Researcher: The only tyrosine in this site sits on a helix of the target, a putative 4-hydroxy-4-methyl-2-oxoglutarate aldolase.

The target sequence is: MSNSEIRHLDITDLERIQRFRTAGYGGSVSDALANLGVRDTIFAARFAALRQGMQLIGRAVPIKLHSMVERTLTPQEQEAQRAKWQEEGGHPQKRMMDTVAAAEDGTILCFDCGGDMQPAHFGEMSCQLAYAQGCRGMLLAGNCRDTQYVLKMPDFPIFSFGTRPNAFGGWGITEVNKPIYLPGHLTHYVRVMPGDFIFGDNDGVQLIPKDLVDEVLLRVEQTFEKENEEREKLAAGMTVDEVYRLYGVL

The starting 64-residue minibinder is: RDLEFEDLSPEQREIVEEVRELLEKGESDEVIEILRNASREFLRFLLKYFGNDLWDAYVDYERR

Here is the predicted structure of the unmutated complex.
């Protein structure tokens, strides 16, 4: 399918998120992707919402974490580490947040934690700092903590592998806004490129390639309107056969 | 999303000075308590204004 056949919208990502939230669900997103020839962008079932009913929707900013040996640094070593980070443009977490701040509001931080399940990688304050910079949720192949407070945030869904109460200094951010590979459902991995779009609900999490986001949105909205009309006619007493004749194959 | 220094209330400007002093003293716990109580817009301002010094304090706090 050529790019000339793919529709594009001149709208913000916050508008895309709201329209997906109104009209979209896992099945309709998956059907739209399949009809566009995309079948292998479903993430592993292990990614679970912190609370049933959450929707994870937005523009991916991929982050790679790696395990390191934890030890207490001397004050001198801490000073040397900060000096090194200053040469690199700041602490890796700051550089991640700078990327989020430079992006249009509506990003989803997507974390490959290298299989490390020992700590909680992020707690409430990290979520608040990300939210302040325009982030609208996380896809976390790791652990979250402080969930009683995260769940009070007005718009910060998290899908993660788990939760843990403990921090652990033995990991660090190694790549910011570069391609990552997260566990997949139909493939071993789903590659997440900067700017890809995330859609998650109770049925699971999917990736929409960045060049197809608006086309999928428009198709999902068309399905939403058609299905609402079908539901209204069935509720008014129309038979399944009559609805099928009006709307075609379901 | 863009508070500037001139947009700050006198109370907020006093908080900016308090944060500067706490960062100089290495009082990370007190800095974090201020951040926890800040509005979203003011928190965003503080992160921009103090940059790496504030981020270093937060990371040290979170990773303990």
């Amino acid at each position: 399918m050529s790019n000339s056949e793919i529709r594009h919208l001149d709208i913000t990502d916050l508008e895309r998120i709201q329209r997906f939230r109104t009209a979209g669900y896992g099945g309709s997103v998956s059907d739209a992707l399949a009809n566009l020839g995309v079948r292998d962008t479903i993430f592993a079932a292990r990614f679970a919402a912190l609370r049933q009913g959450m929707q994870l929707i937005g523009r991916a900013v991929p982050i790679k974490l790696h395990s390191m040996v934890e030890r207490t640094l001397t004050p001198q070593e801490q000073e040397a580490q900060r000096a090194k980070w200053q040469e690199e443009g700041g602490h890796p977490q700051k550089r991640m947040m700078d990327t989020v701040a430079a992006a249009e509001d509506g990003t989803i931080l997507c974390f490959d934690c290298g299989g490390d399940m020992q700590p909680a990688h992020f707690g409430e304050m990290s979520c608040q700092l990300a939210y302040a910079q325009g982030c609208r949720g996380m896809l976390l192949a790791g652990n979250c903590r402080d969930t009683q407070y995260v769940l009070k945030m007005p718009d910060f869904p998290i899908f993660s592998f788990g939760t843990r109460p403990n921090a652990f200094g033995g990991w660090g951010i190694t790549e910011v806004n570069k391609p990552i590979y997260l566990p997949g459902h139909l493939t071993h991995y789903v590659r997440v490129m900067p700017g890809d779009f995330i859609f998650g609900d109770n049925d699971g999490v999917q990736l929409i390639p960045k060049d197809l986001v608006d086309e999928v949105l428009l198709r999902v909205e068309q399905t939403f309107e058609k299905e609402n009309e079908e539901r209204e006619k069935l509720a008014a007493g129309m038979t399944v056969d009559e609805v099928y004749r009006l709307y075609g194959v379901l | 999303r863009d508070l500037e220094f001139e947009d700050l209330s006198p109370e907020q400007r006093e908080i900016v000075e308090e944060v500067r002093e706490l960062l100089e003293k290495g009082e990370s716990d007190e800095v974090i308590e201020i951040l926890r109580n800040a509005s979203r817009e003011f928190l965003r301002f503080l992160l921009k204004y103090f940059g790496n010094d504030l981020w270093d304090a937060y990371v040290d706090y979170e990773r303990r």

Modeller: All structures and outcomes here are computed predictions, not measurements. Each mutant is compared with the template, the best binder so far.

Researcher: What do Arg36Asn, Arg40Met and Arg63Met do together?

Modeller: They are predicted to destabilize the complex. In the template, Arg36 on helix 2 forms a salt bridge with target Glu124, Arg40 on helix 3 lies against target Tyr131 and Ala132, and Arg63 on helix 4 hydrogen-bonds to target Gln93 and the Trp171 backbone. The mutant cannot be placed reliably, and no single edit can be blamed.

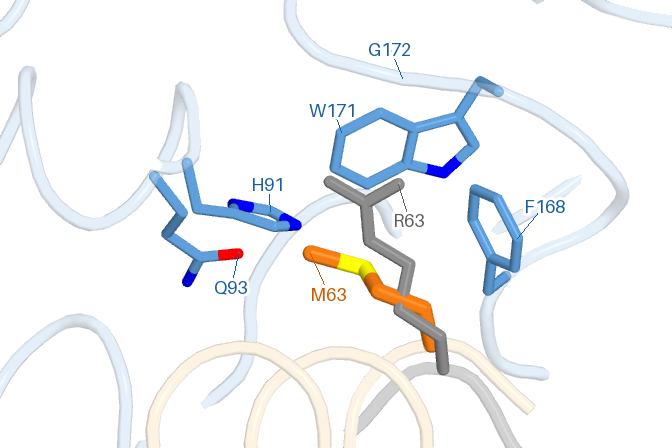
Arg63Met is shown near target Gln93 and Trp171, with the old side chain gray, the new one orange and target residues blue. These views use one predicted model apiece and draw its polar contacts as dashes; some don't hold up in repeat predictions, and the text doesn't count them.

Researcher: And Glu33Arg, Lys48Arg and Arg63Ser?

Modeller: Predicted affinity is about the same, so the template stays. Positions 33 and 48 make no lasting target contact before or after. Ser63 gives up the arginine's contacts, which suggests they are dispensable.

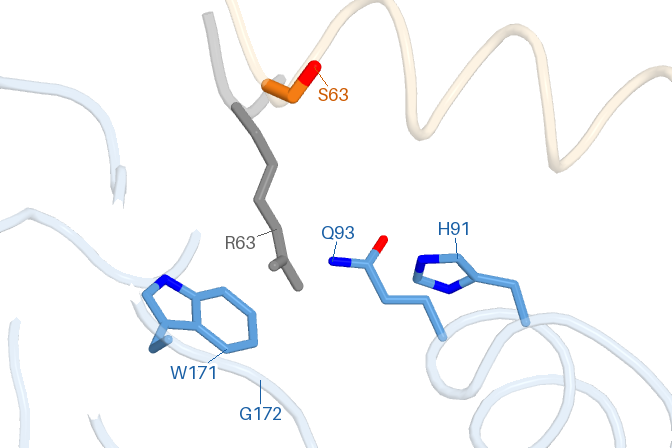
Arg63Ser is shown with target His91, Gln93 and Trp171.

Researcher: What about Arg40Gly, Leu43Val and Glu62Ala?

Modeller: This mutant is less likely to bind, by the model, and is dropped. Binder Leu43 rests on target Leu129 and Ala132, while Glu62 hydrogen-bonds to target Ser126 and the Gly123 backbone. All three side chains shrink, and glycine may weaken helix 3, but there is no dependable structure to check this against.

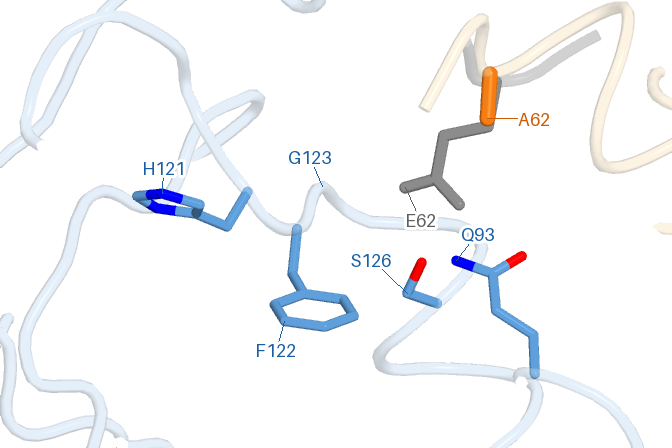
Glu62Ala is shown with target Gly123 and Ser126.

Researcher: How do Arg1Tyr, Arg36Phe and Glu62Asp fare?

Modeller: Predicted affinity is lower, so none is kept. The edits remove salt bridges from Arg1 to target Asp105 and from Arg36 to target Glu124, and shorten the acid at 62. The mutant's placement is uncertain, leaving the cause open.

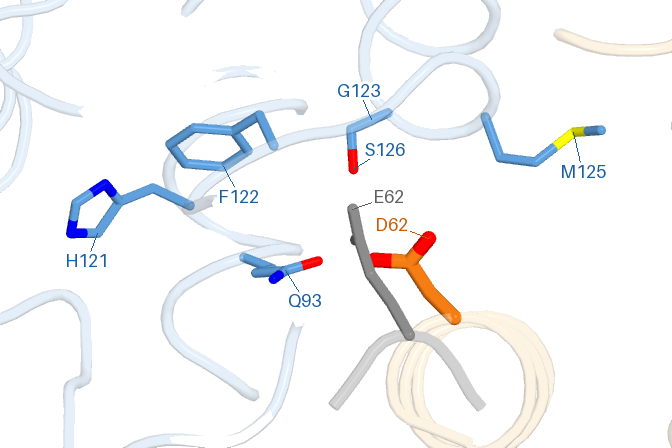
Glu62Asp is shown with target Gly123, Met125 and Ser126.

Researcher: What does Gly51Asn do?

Modeller: It leaves predicted affinity essentially unchanged and is not adopted. Either residue in this binder loop only grazes target Lys94.

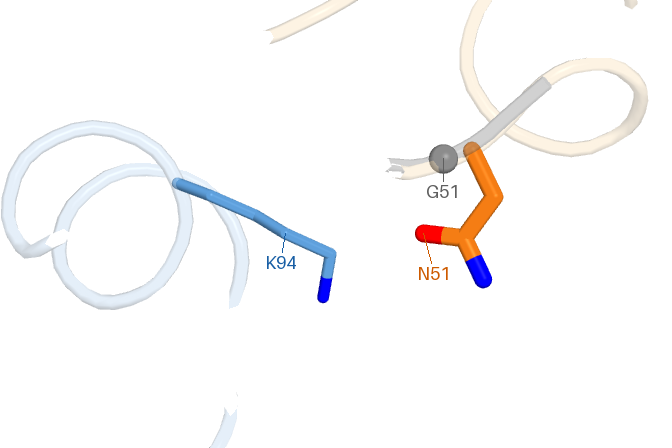
Gly51Asn is shown with target Lys94.

Researcher: And Arg40Tyr?

Modeller: It is predicted to stabilize the complex greatly, and this mutant becomes the template. The arginine sits close to target Arg136, another positive charge. Tyrosine keeps the contacts with target Tyr131 and Ala132, extends to Pro154, and both touches and hydrogen-bonds to Gln128. Relief of repulsion and a better-fitting ring probably explain the gain. Elsewhere, binder Arg44 gains hydrogen bonds to the target backbone, while Arg63 loses its hydrogen bonds.

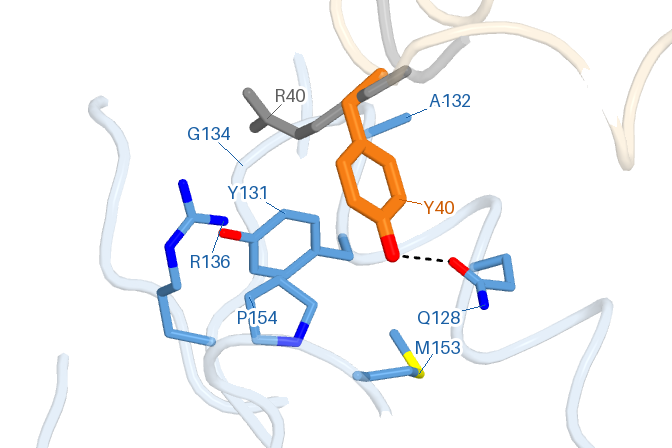
Arg40Tyr is shown with target Gln128, Tyr131, Ala132, Arg136 and Pro154.

Researcher: What happens with Asn52Asp?

Modeller: Binding is less likely, by the model, so the template stands. Asn52, on helix 4, rests against target Lys94, whereas aspartate only skims that lysine and nearby residues. Looser contact may be the cost, although binder Asp56 gains a salt bridge to target Arg82.

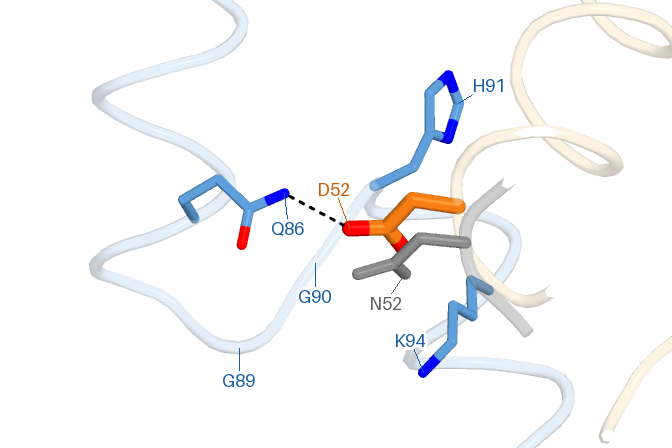
Asn52Asp is shown with target Gln86, Gly90, His91 and Lys94.

Researcher: How about Arg63Asn?

Modeller: Predicted affinity holds level, and arginine stays. In this template it merely brushes target His91 and Trp171, so little seems lost when asparagine makes no regular contact.

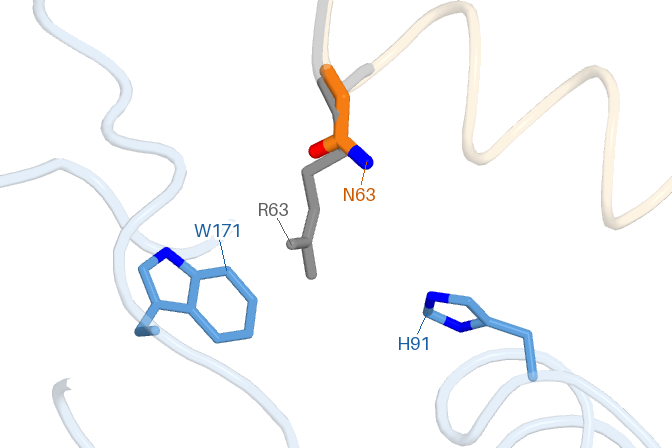
Arg63Asn is shown with target His91 and Trp171.

Researcher: What comes of Ile32Met, Leu47Gln and Trp55Phe?

Modeller: Predicted affinity is higher, and all three enter the template. Met32 settles onto target Met125, which isoleucine hardly reaches. Gln47 keeps leucine's contacts with target Leu129 and Gln133, and its amide adds hydrogen bonds to the former's backbone and to the latter. Phe55 stays on target Lys94 and Met97 but trades Leu129 for His91 and Gln93. Any of these could contribute.

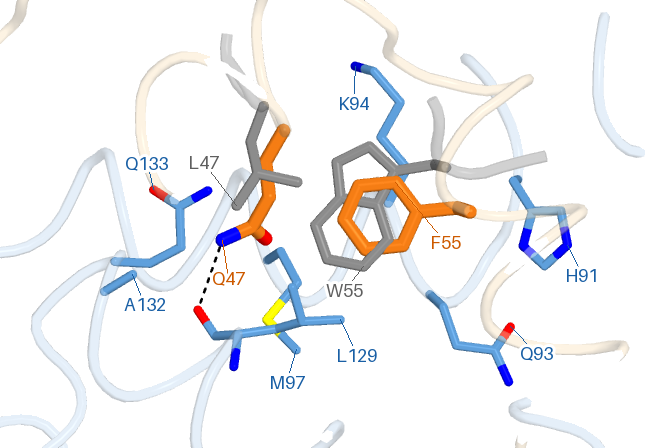
Trp55Phe and Leu47Gln are shown with target His91, Lys94, Met97, Leu129 and Gln133.

Researcher: And Tyr40Arg, Asn52Asp and Arg63Asn?

Modeller: The combination is predicted to destabilize the complex and is set aside. Arg40 gains a salt bridge to target Asp105 and backbone hydrogen bonds, but loses target Gln128 and Pro154 and again approaches Arg136. Asp52 adds contact with target Gly90 and His91, while Asn63 loses a hydrogen bond to the target's Trp171 backbone. Losing tyrosine is a plausible cause given its earlier effect, though Asn52Asp was also unfavorable alone.

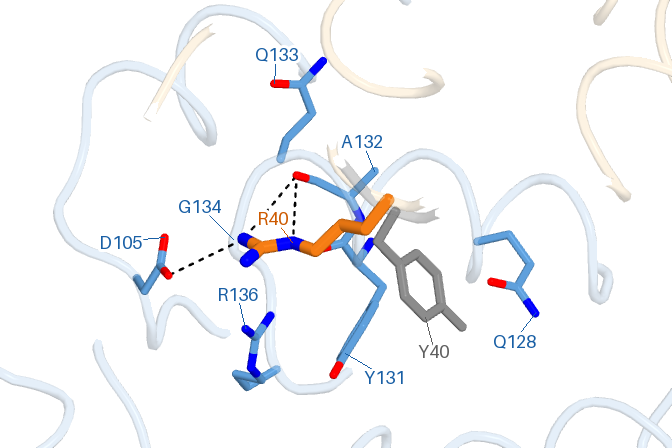
Tyr40Arg is shown with target Asp105, Gln128, Tyr131 and Arg136.

Researcher: What about Asn52Asp, Phe55Tyr and Asp56Glu?

Modeller: By the model, this mutant is more likely to bind, and it becomes the template. Asp52 keeps a hydrogen bond to the target's His91 backbone and nestles against Gly90 and His91. Tyr55 touches the same residues as phenylalanine. Where Asp56 scarcely meets the target, the longer Glu56 lies against target Trp85 and forms a salt bridge with Arg82. Binder Glu62 also pairs with target Arg145, while Met32 loses its packing. The extra reach at 56 may help, but no mutant isolates it.

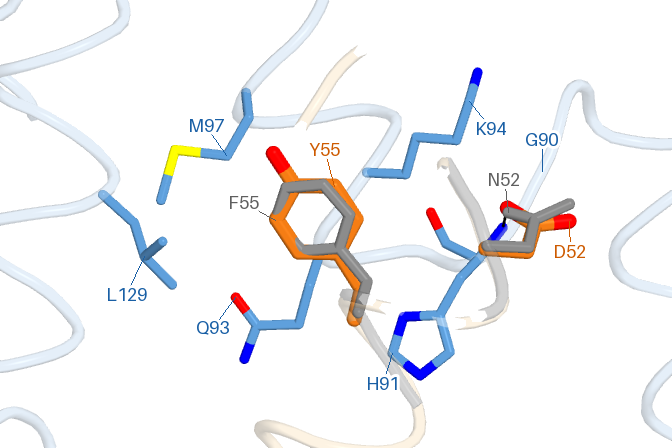
Phe55Tyr and Asn52Asp are shown with target Gly90, His91, Gln93, Lys94 and Met97.

Researcher: How do Arg36Met, Gln47Leu and Gly51Tyr fare?

Modeller: Predicted affinity is far lower, and the template is retained. The edits remove Arg36's salt bridge and Gln47's hydrogen-bonding amide, and put a bulky ring in place of a flexible loop glycine. No trustworthy bound arrangement emerges, so their separate roles are unknown.

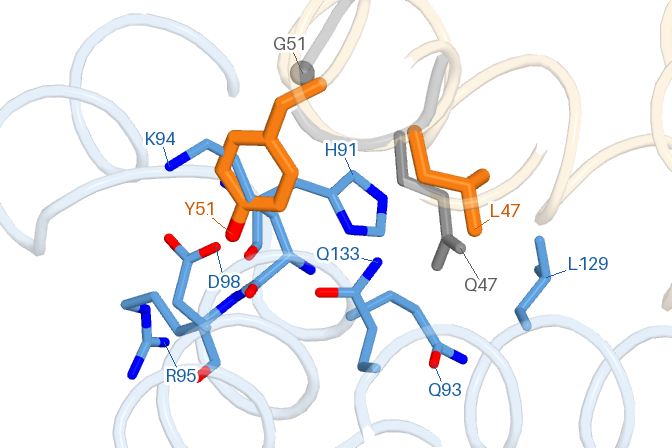
Gln47Leu and Gly51Tyr are laid onto the template's pose, with target Lys94, Leu129 and Gln133.

Researcher: What does Gly51Lys do?

Modeller: The complex is predicted to be about as stable, so glycine remains. Lysine makes fuller contact with target Lys94, but their like charges may offset any benefit.

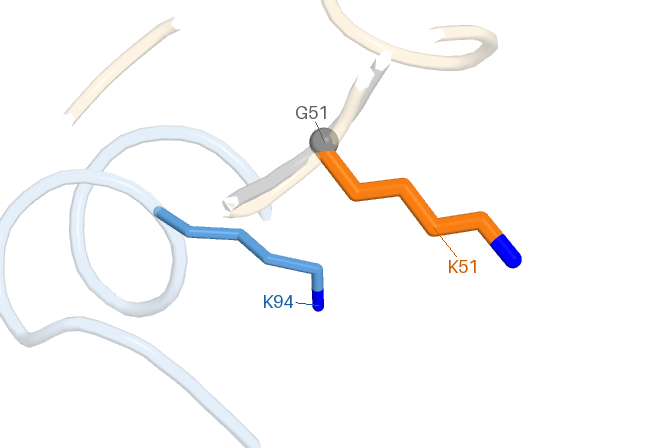
Gly51Lys is shown with target Lys94.

Researcher: And Arg36Ala?

Modeller: Predicted affinity hardly moves, and the template keeps arginine. Alanine loses the salt bridge to target Glu124 and only just reaches Met125. That bridge therefore seems to matter little here, which cautions against blaming position 36 for the earlier combined losses.

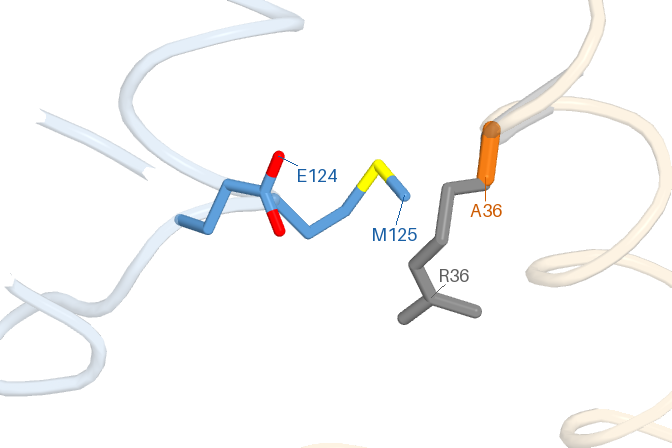
Arg36Ala is shown with target Glu124 and Met125.

Researcher: What happens with Gln47Ser, Asp52Ser and Leu54Phe?

Modeller: They make binding less likely, by the model, and are not kept. Ser47 still hydrogen-bonds to target Gln133, and Ser52 to the target's His91 backbone, but both lose their packing, and the bond to the target's Leu129 backbone disappears. Binder Tyr40 also loses contact with target Pro154. Phe54 reaches target Leu129, unlike the leucine it replaces, apparently without making up the difference.

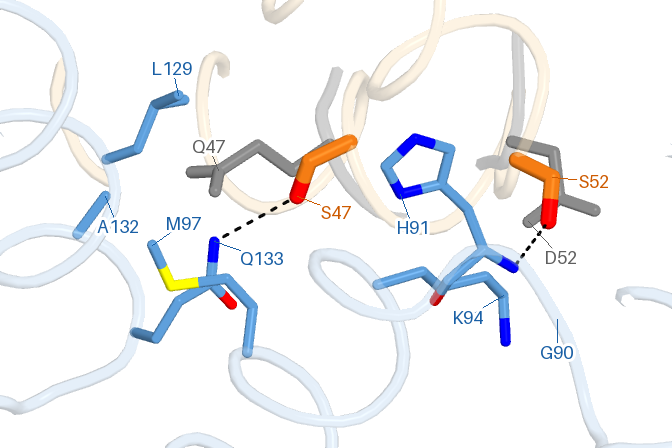
Asp52Ser and Gln47Ser are shown with target Gly90, His91, Leu129 and Gln133.

Researcher: Which design is best overall?

Modeller: The one carrying Ile32Met, Arg40Tyr, Leu47Gln, Asn52Asp, Trp55Tyr and Asp56Glu. Its predicted affinity is far higher than the starting binder's, and its interface is modelled with confidence.

Its sequence is: RDLEFEDLSPEQREIVEEVRELLEKGESDEVMEILRNASYEFLRFLQKYFGDDLYEAYVDYERR

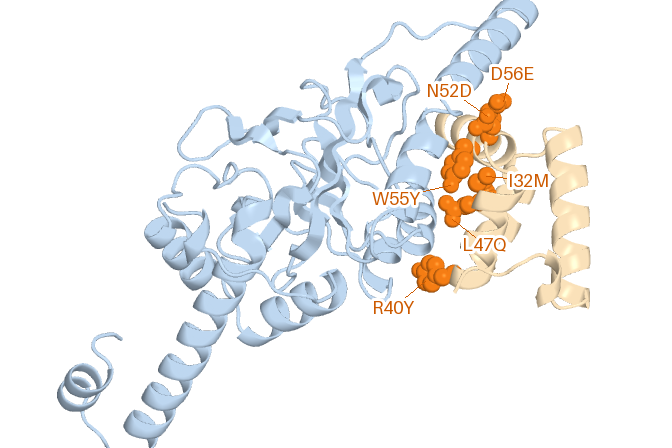
The whole final complex is shown with the target pale blue, the binder pale orange and side chains that differ from the start as orange spheres.

Researcher: What does this target want from a binder?

Modeller: The predictions favor an interface carried by binder helices 3 and 4. The clearest preference is tyrosine at 40, against target Gln128, Tyr131, Ala132 and Pro154. Beside it, Leu43 covers target Leu129, and Arg44 hydrogen-bonds to the target backbone.

Combined edits more tentatively support glutamine at 47, an aromatic ring at 55 against target Lys94 and Met97, and glutamate at 56 reaching target Arg82. Aspartate at 52 fits in that company, though it is unfavorable alone in an earlier template. Binder Tyr58 covers target Met125, Ser126 and Leu129, and Glu62 pairs with target Arg145, but neither is edited alone.

Positions 36 and 63 tolerate smaller side chains, and 51 accepts asparagine or lysine without gain. The predictions disfavor a positive charge at 40, near target Arg136, and shortening several contacting side chains at once among positions 40, 43, 47, 52 and 62.